# Designing a minibinder against TsaE

The target was the tRNA threonylcarbamoyladenosine biosynthesis protein TsaE from Coriobacteriia.

Target sequence: MANGLTYARKTDSTESTKQLAETLAPYLHPGDVVVLSGDLGAGKTQFVQGVAAGLGVSAQVTSPTFNILLEYHDGRIPLYHFDLYRLDDADELENTGYYDVIDADGVSFIEWGEKFPGALPYGYLEVRILVTPEGGRRIIAHALGNRARQLLTVWANDSKARLSKTTANAGGFILPGGAPMTTGSISPIRVEDAGVSAGETASDTDGDAGRTSTDA

Starting binder: MNFINAQLSASQSPERKAEINRKLQAKAKEGQRRGLSNREIAEQVGILGEQLNDDGAVLLPFEGMEDFR

Co-folded model of the target and the binder:
Amino acid sequence: MANGLTYARKTDSTESTKQLAETLAPYLHPGDVVVLSGDLGAGKTQFVQGVAAGLGVSAQVTSPTFNILLEYHDGRIPLYHFDLYRLDDADELENTGYYDVIDADGVSFIEWGEKFPGALPYGYLEVRILVTPEGGRRIIAHALGNRARQLLTVWANDSKARLSKTTANAGGFILPGGAPMTTGSISPIRVEDAGVSAGETASDTDGDAGRTSTDA
Amino acid sequence: MNFINAQLSASQSPERKAEINRKLQAKAKEGQRRGLSNREIAEQVGILGEQLNDDGAVLLPFEGMEDFR
């Protein structure tokens, strides 16, 4: 029996998003695929940087927008980082090496992978990253297939424990001389990276979920 | 679509968890009445769950539902 599985959470900053992504790394197996969606400037590349740190990649992870594919082989398992933004046609994927590495010996992180849904494997984890009006992020993950459900389950449970402990310490008893802990710093989103799509905060209303809901 | 209780912060009382899950179930039924896809429903319920849960995170299993394709 197939079961849908969704994980939703907020992060306060790009650094918190990297920390969340880092908690995913220990659970990744060869052949895992993660599709990253969200507007320009939402933090997809920073998410991959967090995973890469957790895998022990020493090289600097950069955006593969122009290269289409960047590979990192110095961590626990190979990391294949795609950005499909510049591709106009799914037929172009064949020339990028996509079909050589997907579901193979490492993990694939695919920015803009939702552009070509017919090219995605049967099973993958989809992670949407949305900018909140407060400058943080909303992370929404959907598991597709049995392996992705297993991955999402362990990730969600681990990340809640680790990040909740950090939040609980910040919200616990504070001695008179101690200010509440500030969690990380927020890097400004580049205006050009935030484009017109990032300006769609109009869809981010307080009452979106509660307009006709019954509180029973 | 069958909603299985959300996994919520362990620090919250059983009564608060039950209240949150009732609200999440109501949100899912509202989405079904509006004709939203199962994926859209899961996202809206997820956003509501993270807003209501103390640690800002929620894991939502849906029984008897195929993958969100």

Structures and outcomes alike were computed predictions, not assay measurements.

Trial 1. The starting binder, the first working design, received Lys27→Tyr + Glu30→Thr + Asp55→His + Leu59→Glu. Its Leu59, in the second strand, rested against target Leu5, Tyr7 and Ala156; the other three made little or no contact. The predicted binding outlook was strongly negative. No reliable pose emerged. Putting a charge into a hydrophobic patch was one plausible cause among the four changes.

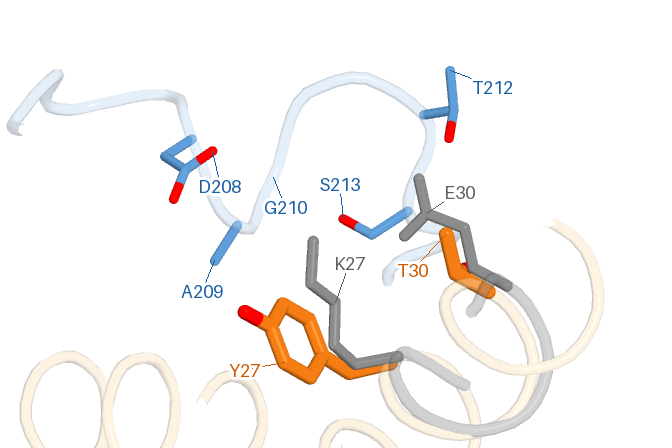
Lys27→Tyr + Glu30→Thr, with old side chains gray, new ones orange, and target residues including Asp208 and Thr212 blue. Throughout, dashed lines are the polar contacts of just the one model drawn; some don't hold up in repeat predictions, and the text doesn't count them.

Trial 2. Glu30→Arg reversed a charge in the binder's first helix, at a position without lasting target contact. Computed against the working design, the outcome was far worse for binding. The binder could not be placed confidently, which the contacts did not explain.

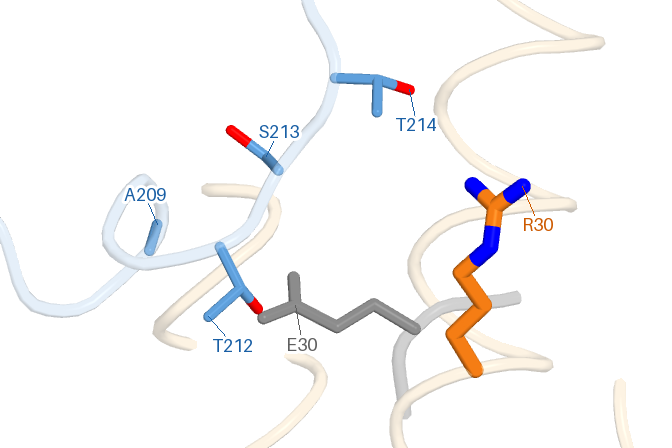
Glu30→Arg, with target Ala209, Thr212 and Ser213.

Trial 3. Ala26→Asn altered another first-helix residue that had no regular target partner. For this binder, the change was predicted to hinder binding severely. The pose again became uncertain. Asparagine favors helices less than alanine does, so the binder's own fold may have suffered.

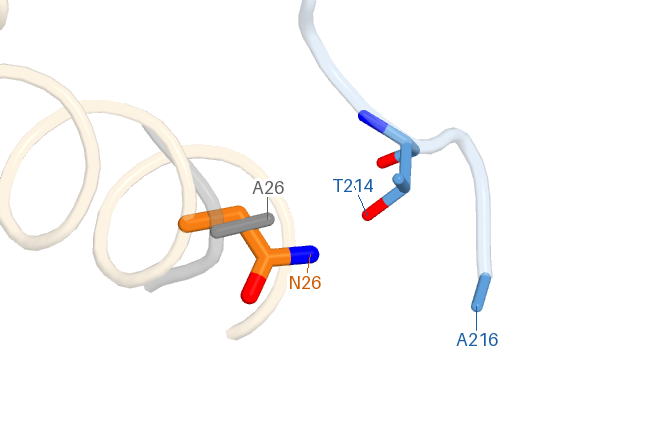
Ala26→Asn, with target Thr214 and Ala216.

Trial 4. Lys23→Leu + Lys27→Leu + Glu43→Asp + Gly46→Ala involved both binder helices. Glu43 formed a salt bridge with target Arg128 and lay against target Ile140, Gly46 grazed target Ala8, and neither lysine held a contact. The modelled outlook for binding was much poorer. Asp43 kept the bridge but lost the packing, perhaps because it is one carbon shorter. Leu27 reached target Ile189, while the pose shifted and binder Gln7 lost its hydrogen bond to target Lys160.

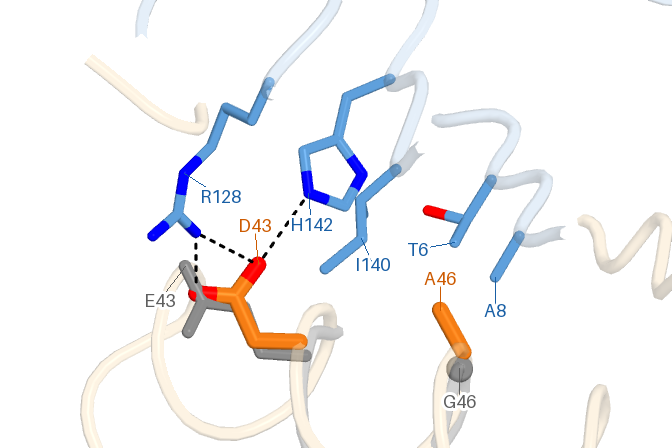
Glu43→Asp + Gly46→Ala, with target Ala8, Arg128 and Ile140.

Trial 5. Pro61→Ser replaced a second-strand residue that only brushed target Gly4 and Leu5. Against the working design, the computed outcome was strongly positive for binding, and the change was carried forward. Ser61 hydrogen-bonded to target Asn3, and binder Phe68 gained contact with target Leu5. This binder strand paired with the target backbone at Gly4, Thr6 and Ala8, so serine probably helped both through its hydroxyl and by removing proline's constraint on the strand.

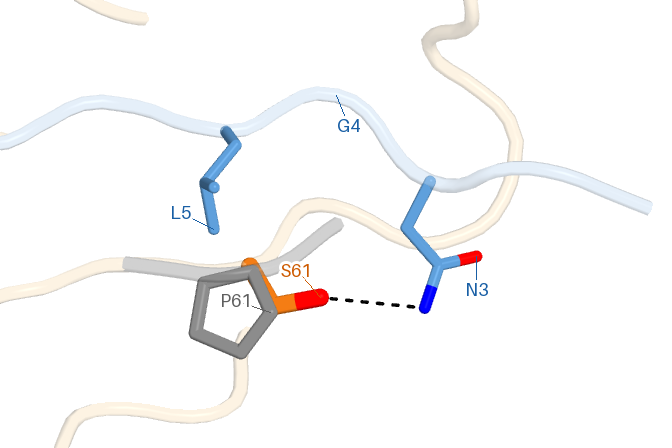
Pro61→Ser, with target Asn3, Gly4 and Leu5.

Trial 6. Arg39→Lys + Glu50→Arg changed two salt-bridging residues in the binder's second helix. Arg39 paired with target Glu126 and touched target His142; Glu50 paired with target Arg138 and lay along target Ala8, Arg9 and Lys10. For this binder, the pair was expected to impair binding greatly. No dependable pose remained. Repulsion between Arg50 and the nearby basic target residues was a likely cause, although Lys39 may have contributed.

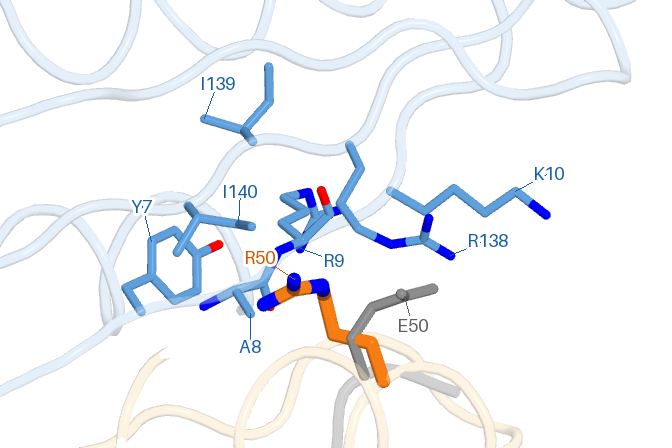
Glu50→Arg, with target Arg9, Lys10 and Arg138.

Trial 7. Asn5→Lys + Met65→Phe combined a first-strand position lacking steady contact with a loop position whose backbone hydrogen-bonded to target Gly4. The predicted binding outlook was positive, and both changes joined the working design. Lys5 found no regular partner and Phe65 merely grazed target Gly4, so the contacts left the gain unexplained.

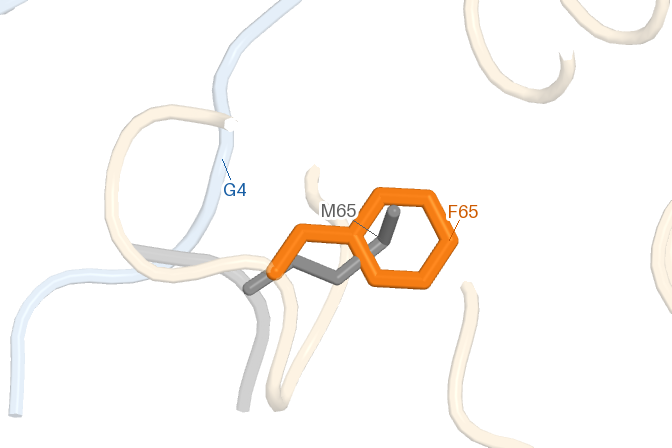
Met65→Phe, with target Gly4.

Trial 8. Ala57→Glu changed a second-strand residue that sat against target Tyr7 and Arg9. Computed binding fell far below that of the working design, and the complex had no trustworthy pose. Although the arginine offered an opposite charge, glutamate was probably too large for the space.

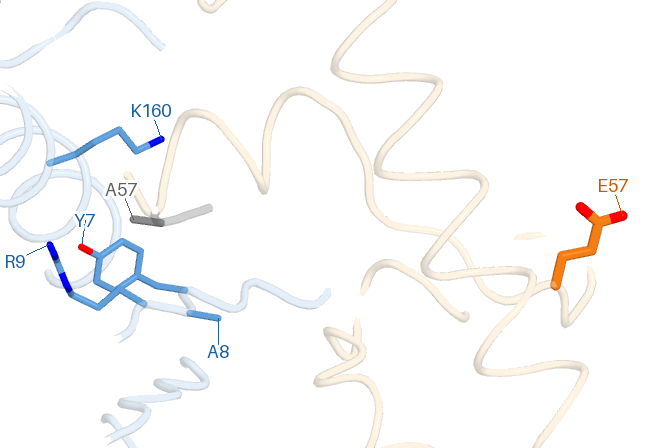
Ala57→Glu, with target Tyr7, Arg9 and Lys160.

Trial 9. Gln7→Arg + Ala57→Glu involved both binder strands. Gln7 hydrogen-bonded to target Lys160, and Ala57 touched target Tyr7 and Arg9. For this binder, the combination was predicted to hinder binding greatly. Placement was again uncertain. Glu57 had done the same alone, so the trial revealed little about Arg7.

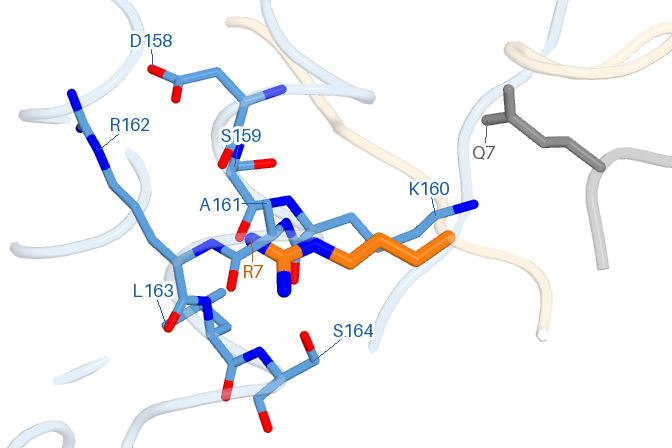
Gln7→Arg, with target Asp158, Ser159 and Lys160.

Trial 10. Val58→Trp + Leu59→Trp enlarged two neighbors in the binder's second strand. Val58 paired with the backbone of target Ala8, and Leu59 covered target Leu5, Tyr7 and Ala156. The modelled binding outlook was sharply negative. In a shifted pose, Trp58 met target Tyr7, Ala8 and Ala156 but lost the backbone bond, while Trp59 hardly made contact. The two large rings probably crowded the strand pairing.

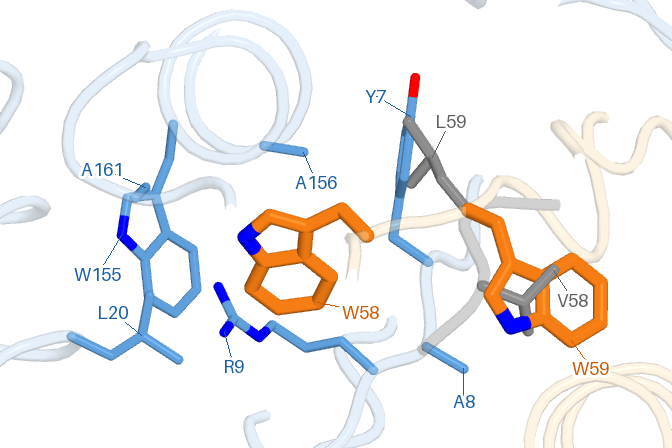
Val58→Trp + Leu59→Trp, with target Tyr7, Ala8 and Ala156.

Trial 11. The binder received Gln7→Arg + Ala10→Glu + Asn53→Asp + Gly56→His. Gln7 hydrogen-bonded to target Lys160; of the three loop residues, only Gly56 touched the target, lightly, at Arg9 and Lys10. Computed against the working design, the outcome was positive for binding, and all four changes were kept. Arg7 lay against target Asn157 and hydrogen-bonded to it, while His56 leaned on target Lys10 and paired with its backbone. Glu10 and Asp53 held no contacts, so Arg7 and His56 were the likelier contributors, though neither was tested alone.

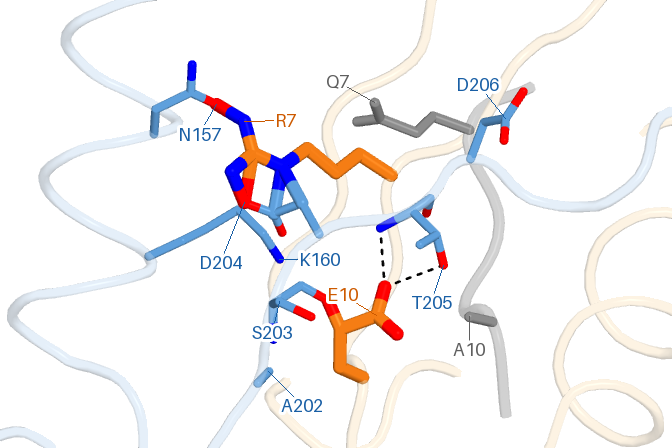
Gln7→Arg + Ala10→Glu, with target Asn157, Lys160 and Asp204.

Trial 12. The changes were Asn2→Asp + Glu19→Lys + Ala57→Lys + Leu59→Phe. Binder Asn2 and Glu19 had no lasting contacts, Ala57 engaged target Arg9 and Lys160, and Leu59 occupied its hydrophobic patch. For this binder, the set was expected to weaken binding greatly. The pose moved, neither Lys57 nor Phe59 held the target, and binder Glu66 and Asp67 lost backbone bonds to target Ala2. Added bulk on the strand was a plausible cause.

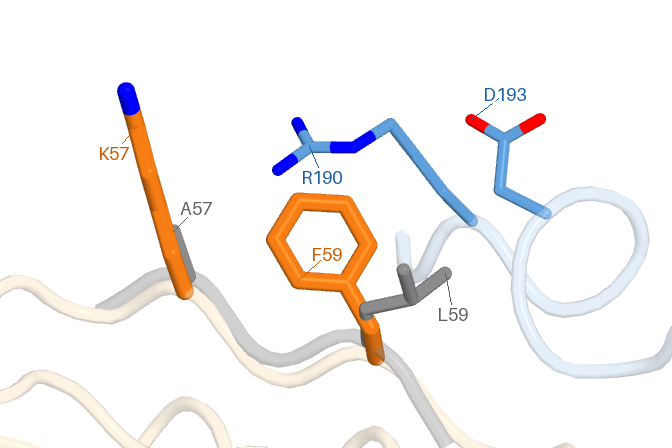
Ala57→Lys + Leu59→Phe, with target Arg190 and Asp193.

Trial 13. Asn2→Leu + Lys17→Gln + Val58→Phe + Leu59→Met altered two binder residues without steady partners and two in the second strand. Val58 bonded to target Ala8, and Leu59 touched target Leu5, Tyr7 and Ala156. The predicted binding outlook was far worse. Phe58 kept the backbone bond, but Met59 lost target Tyr7, and the shifted binder gave up hydrogen bonds to target Ala2 and Asn3. Side-chain shape apparently mattered as well as hydrophobicity.

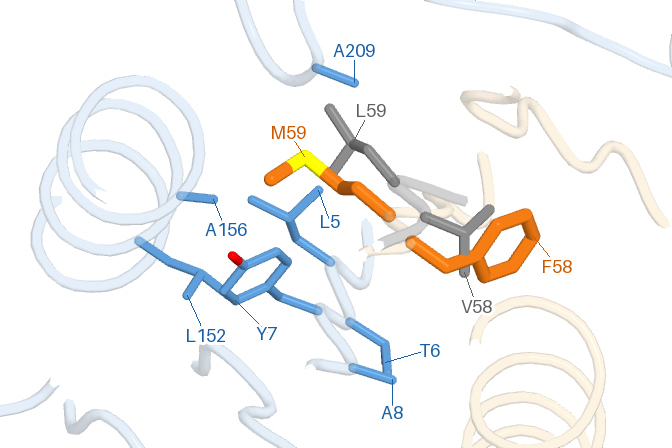
Val58→Phe + Leu59→Met, with target Leu5, Tyr7, Ala8 and Ala156.

Trial 14. Ala42→His + His56→Val replaced a second-helix residue that skimmed target Thr6 and His142 and the loop residue bonded to target Lys10. Relative to the working design, the computed outcome was strongly negative for binding. No reliable pose was found. Histidine may have crowded the helix against the target, or branched valine may have distorted the loop.

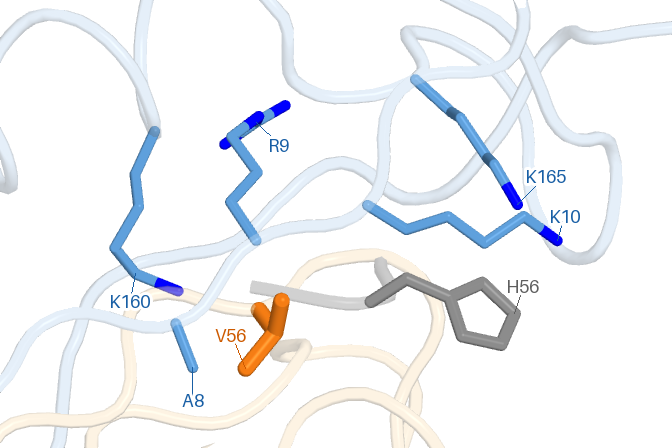
His56→Val, with target Arg9, Lys10 and Lys165.

Trial 15. Arg22→Ala shortened a first-helix side chain that had no sustained target contact. For this binder, the change was predicted to be roughly binding-neutral, and it was not kept. Ala22 also stayed out of the interface. New contacts elsewhere, including a hydrogen bond from binder Ser9 to target Thr166, brought no clear benefit.

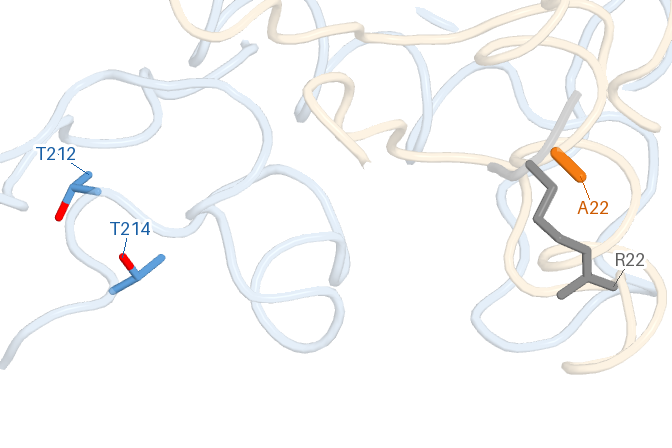
Arg22→Ala, with target Thr212 and Thr214.

Trial 16. Leu8→Ile + Glu10→Pro changed a binder loop where Leu8 brushed target Lys160 and Glu10 had no steady partner. The modelled binding outlook was negative. Local contacts stayed the same, but the pose shifted and binder Glu66 and Asp67 lost their bonds to target Ala2. A stiffer loop may have acted indirectly.

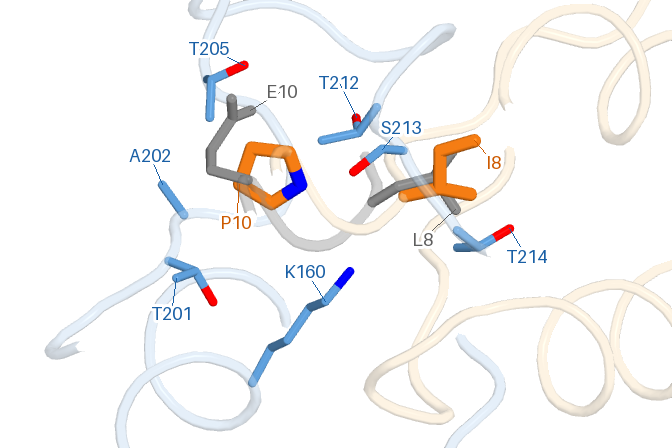
Leu8→Ile + Glu10→Pro, with target Lys160, Thr201 and Thr205.

Trial 17. Arg39→Val + Ala57→Val involved the binder's second helix and second strand. Arg39 bridged to target Glu126 and rested on target His142 and Leu144; Ala57 contacted target Arg9 and Lys160. Computed binding was far poorer than that of the working design, and the pose was uncertain. Valine cannot form the salt bridge and is wider than alanine, so either change could have been responsible.

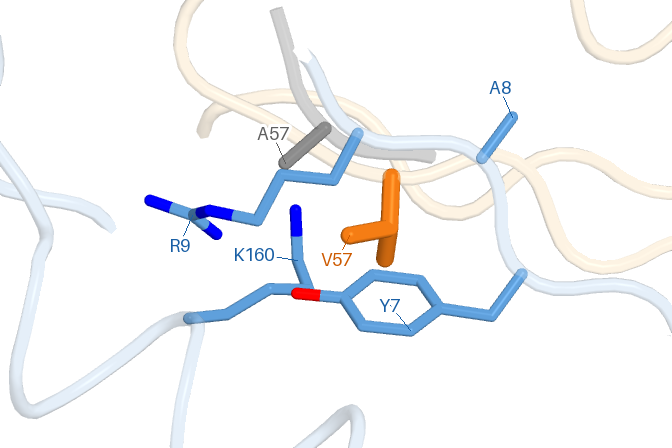
Ala57→Val, with target Tyr7, Arg9 and Lys160.

The best design carried Asn5→Lys + Gln7→Arg + Ala10→Glu + Asn53→Asp + Gly56→His + Pro61→Ser + Met65→Phe. Its interface was confidently modelled, and its predicted binding was far better than that of the start.

Final binder: MNFIKARLSESQSPERKAEINRKLQAKAKEGQRRGLSNREIAEQVGILGEQLDDDHAVLLSFEGFEDFR

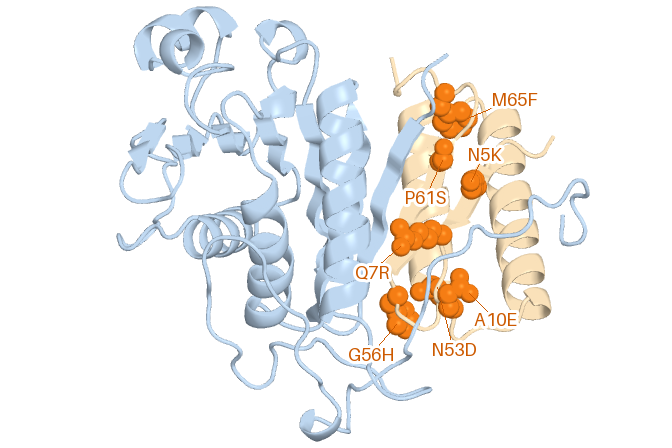
The final complex, with the target pale blue, the binder pale orange, and side chains that differ from the start as orange spheres.

The predictions favored a binder that paired its backbone with the target's, using positions 56, 58, 60 and 62 against target Lys10, Ala8, Thr6 and Gly4. Along this stretch they preferred a small alanine at 57, valine at 58, leucine at 59 for the hydrophobic patch, and serine over proline at 61, the only gain traced to a single change.

They also favored keeping complementary charges on the second helix: binder Arg39, Glu43 and Glu50 against target Glu126, Arg128 and Arg138, with hydrophobic binder Ile47 beside target Ile140. Arg7 and His56 belonged to a favorable set of changes. The binder's tail, never varied at these positions, placed acidic Asp67 against target Arg149, aromatic Phe68 against target Leu5 and His142, and Arg69 against target Tyr122 and Leu144.

The predictions disfavored bulkier or charged residues at binder positions 57 to 59 and changes to the helix's salt bridges, although most of that evidence came from combined changes. They also disfavored Asn26 and Arg30 in the first helix, so a position without target contact was not necessarily free to vary.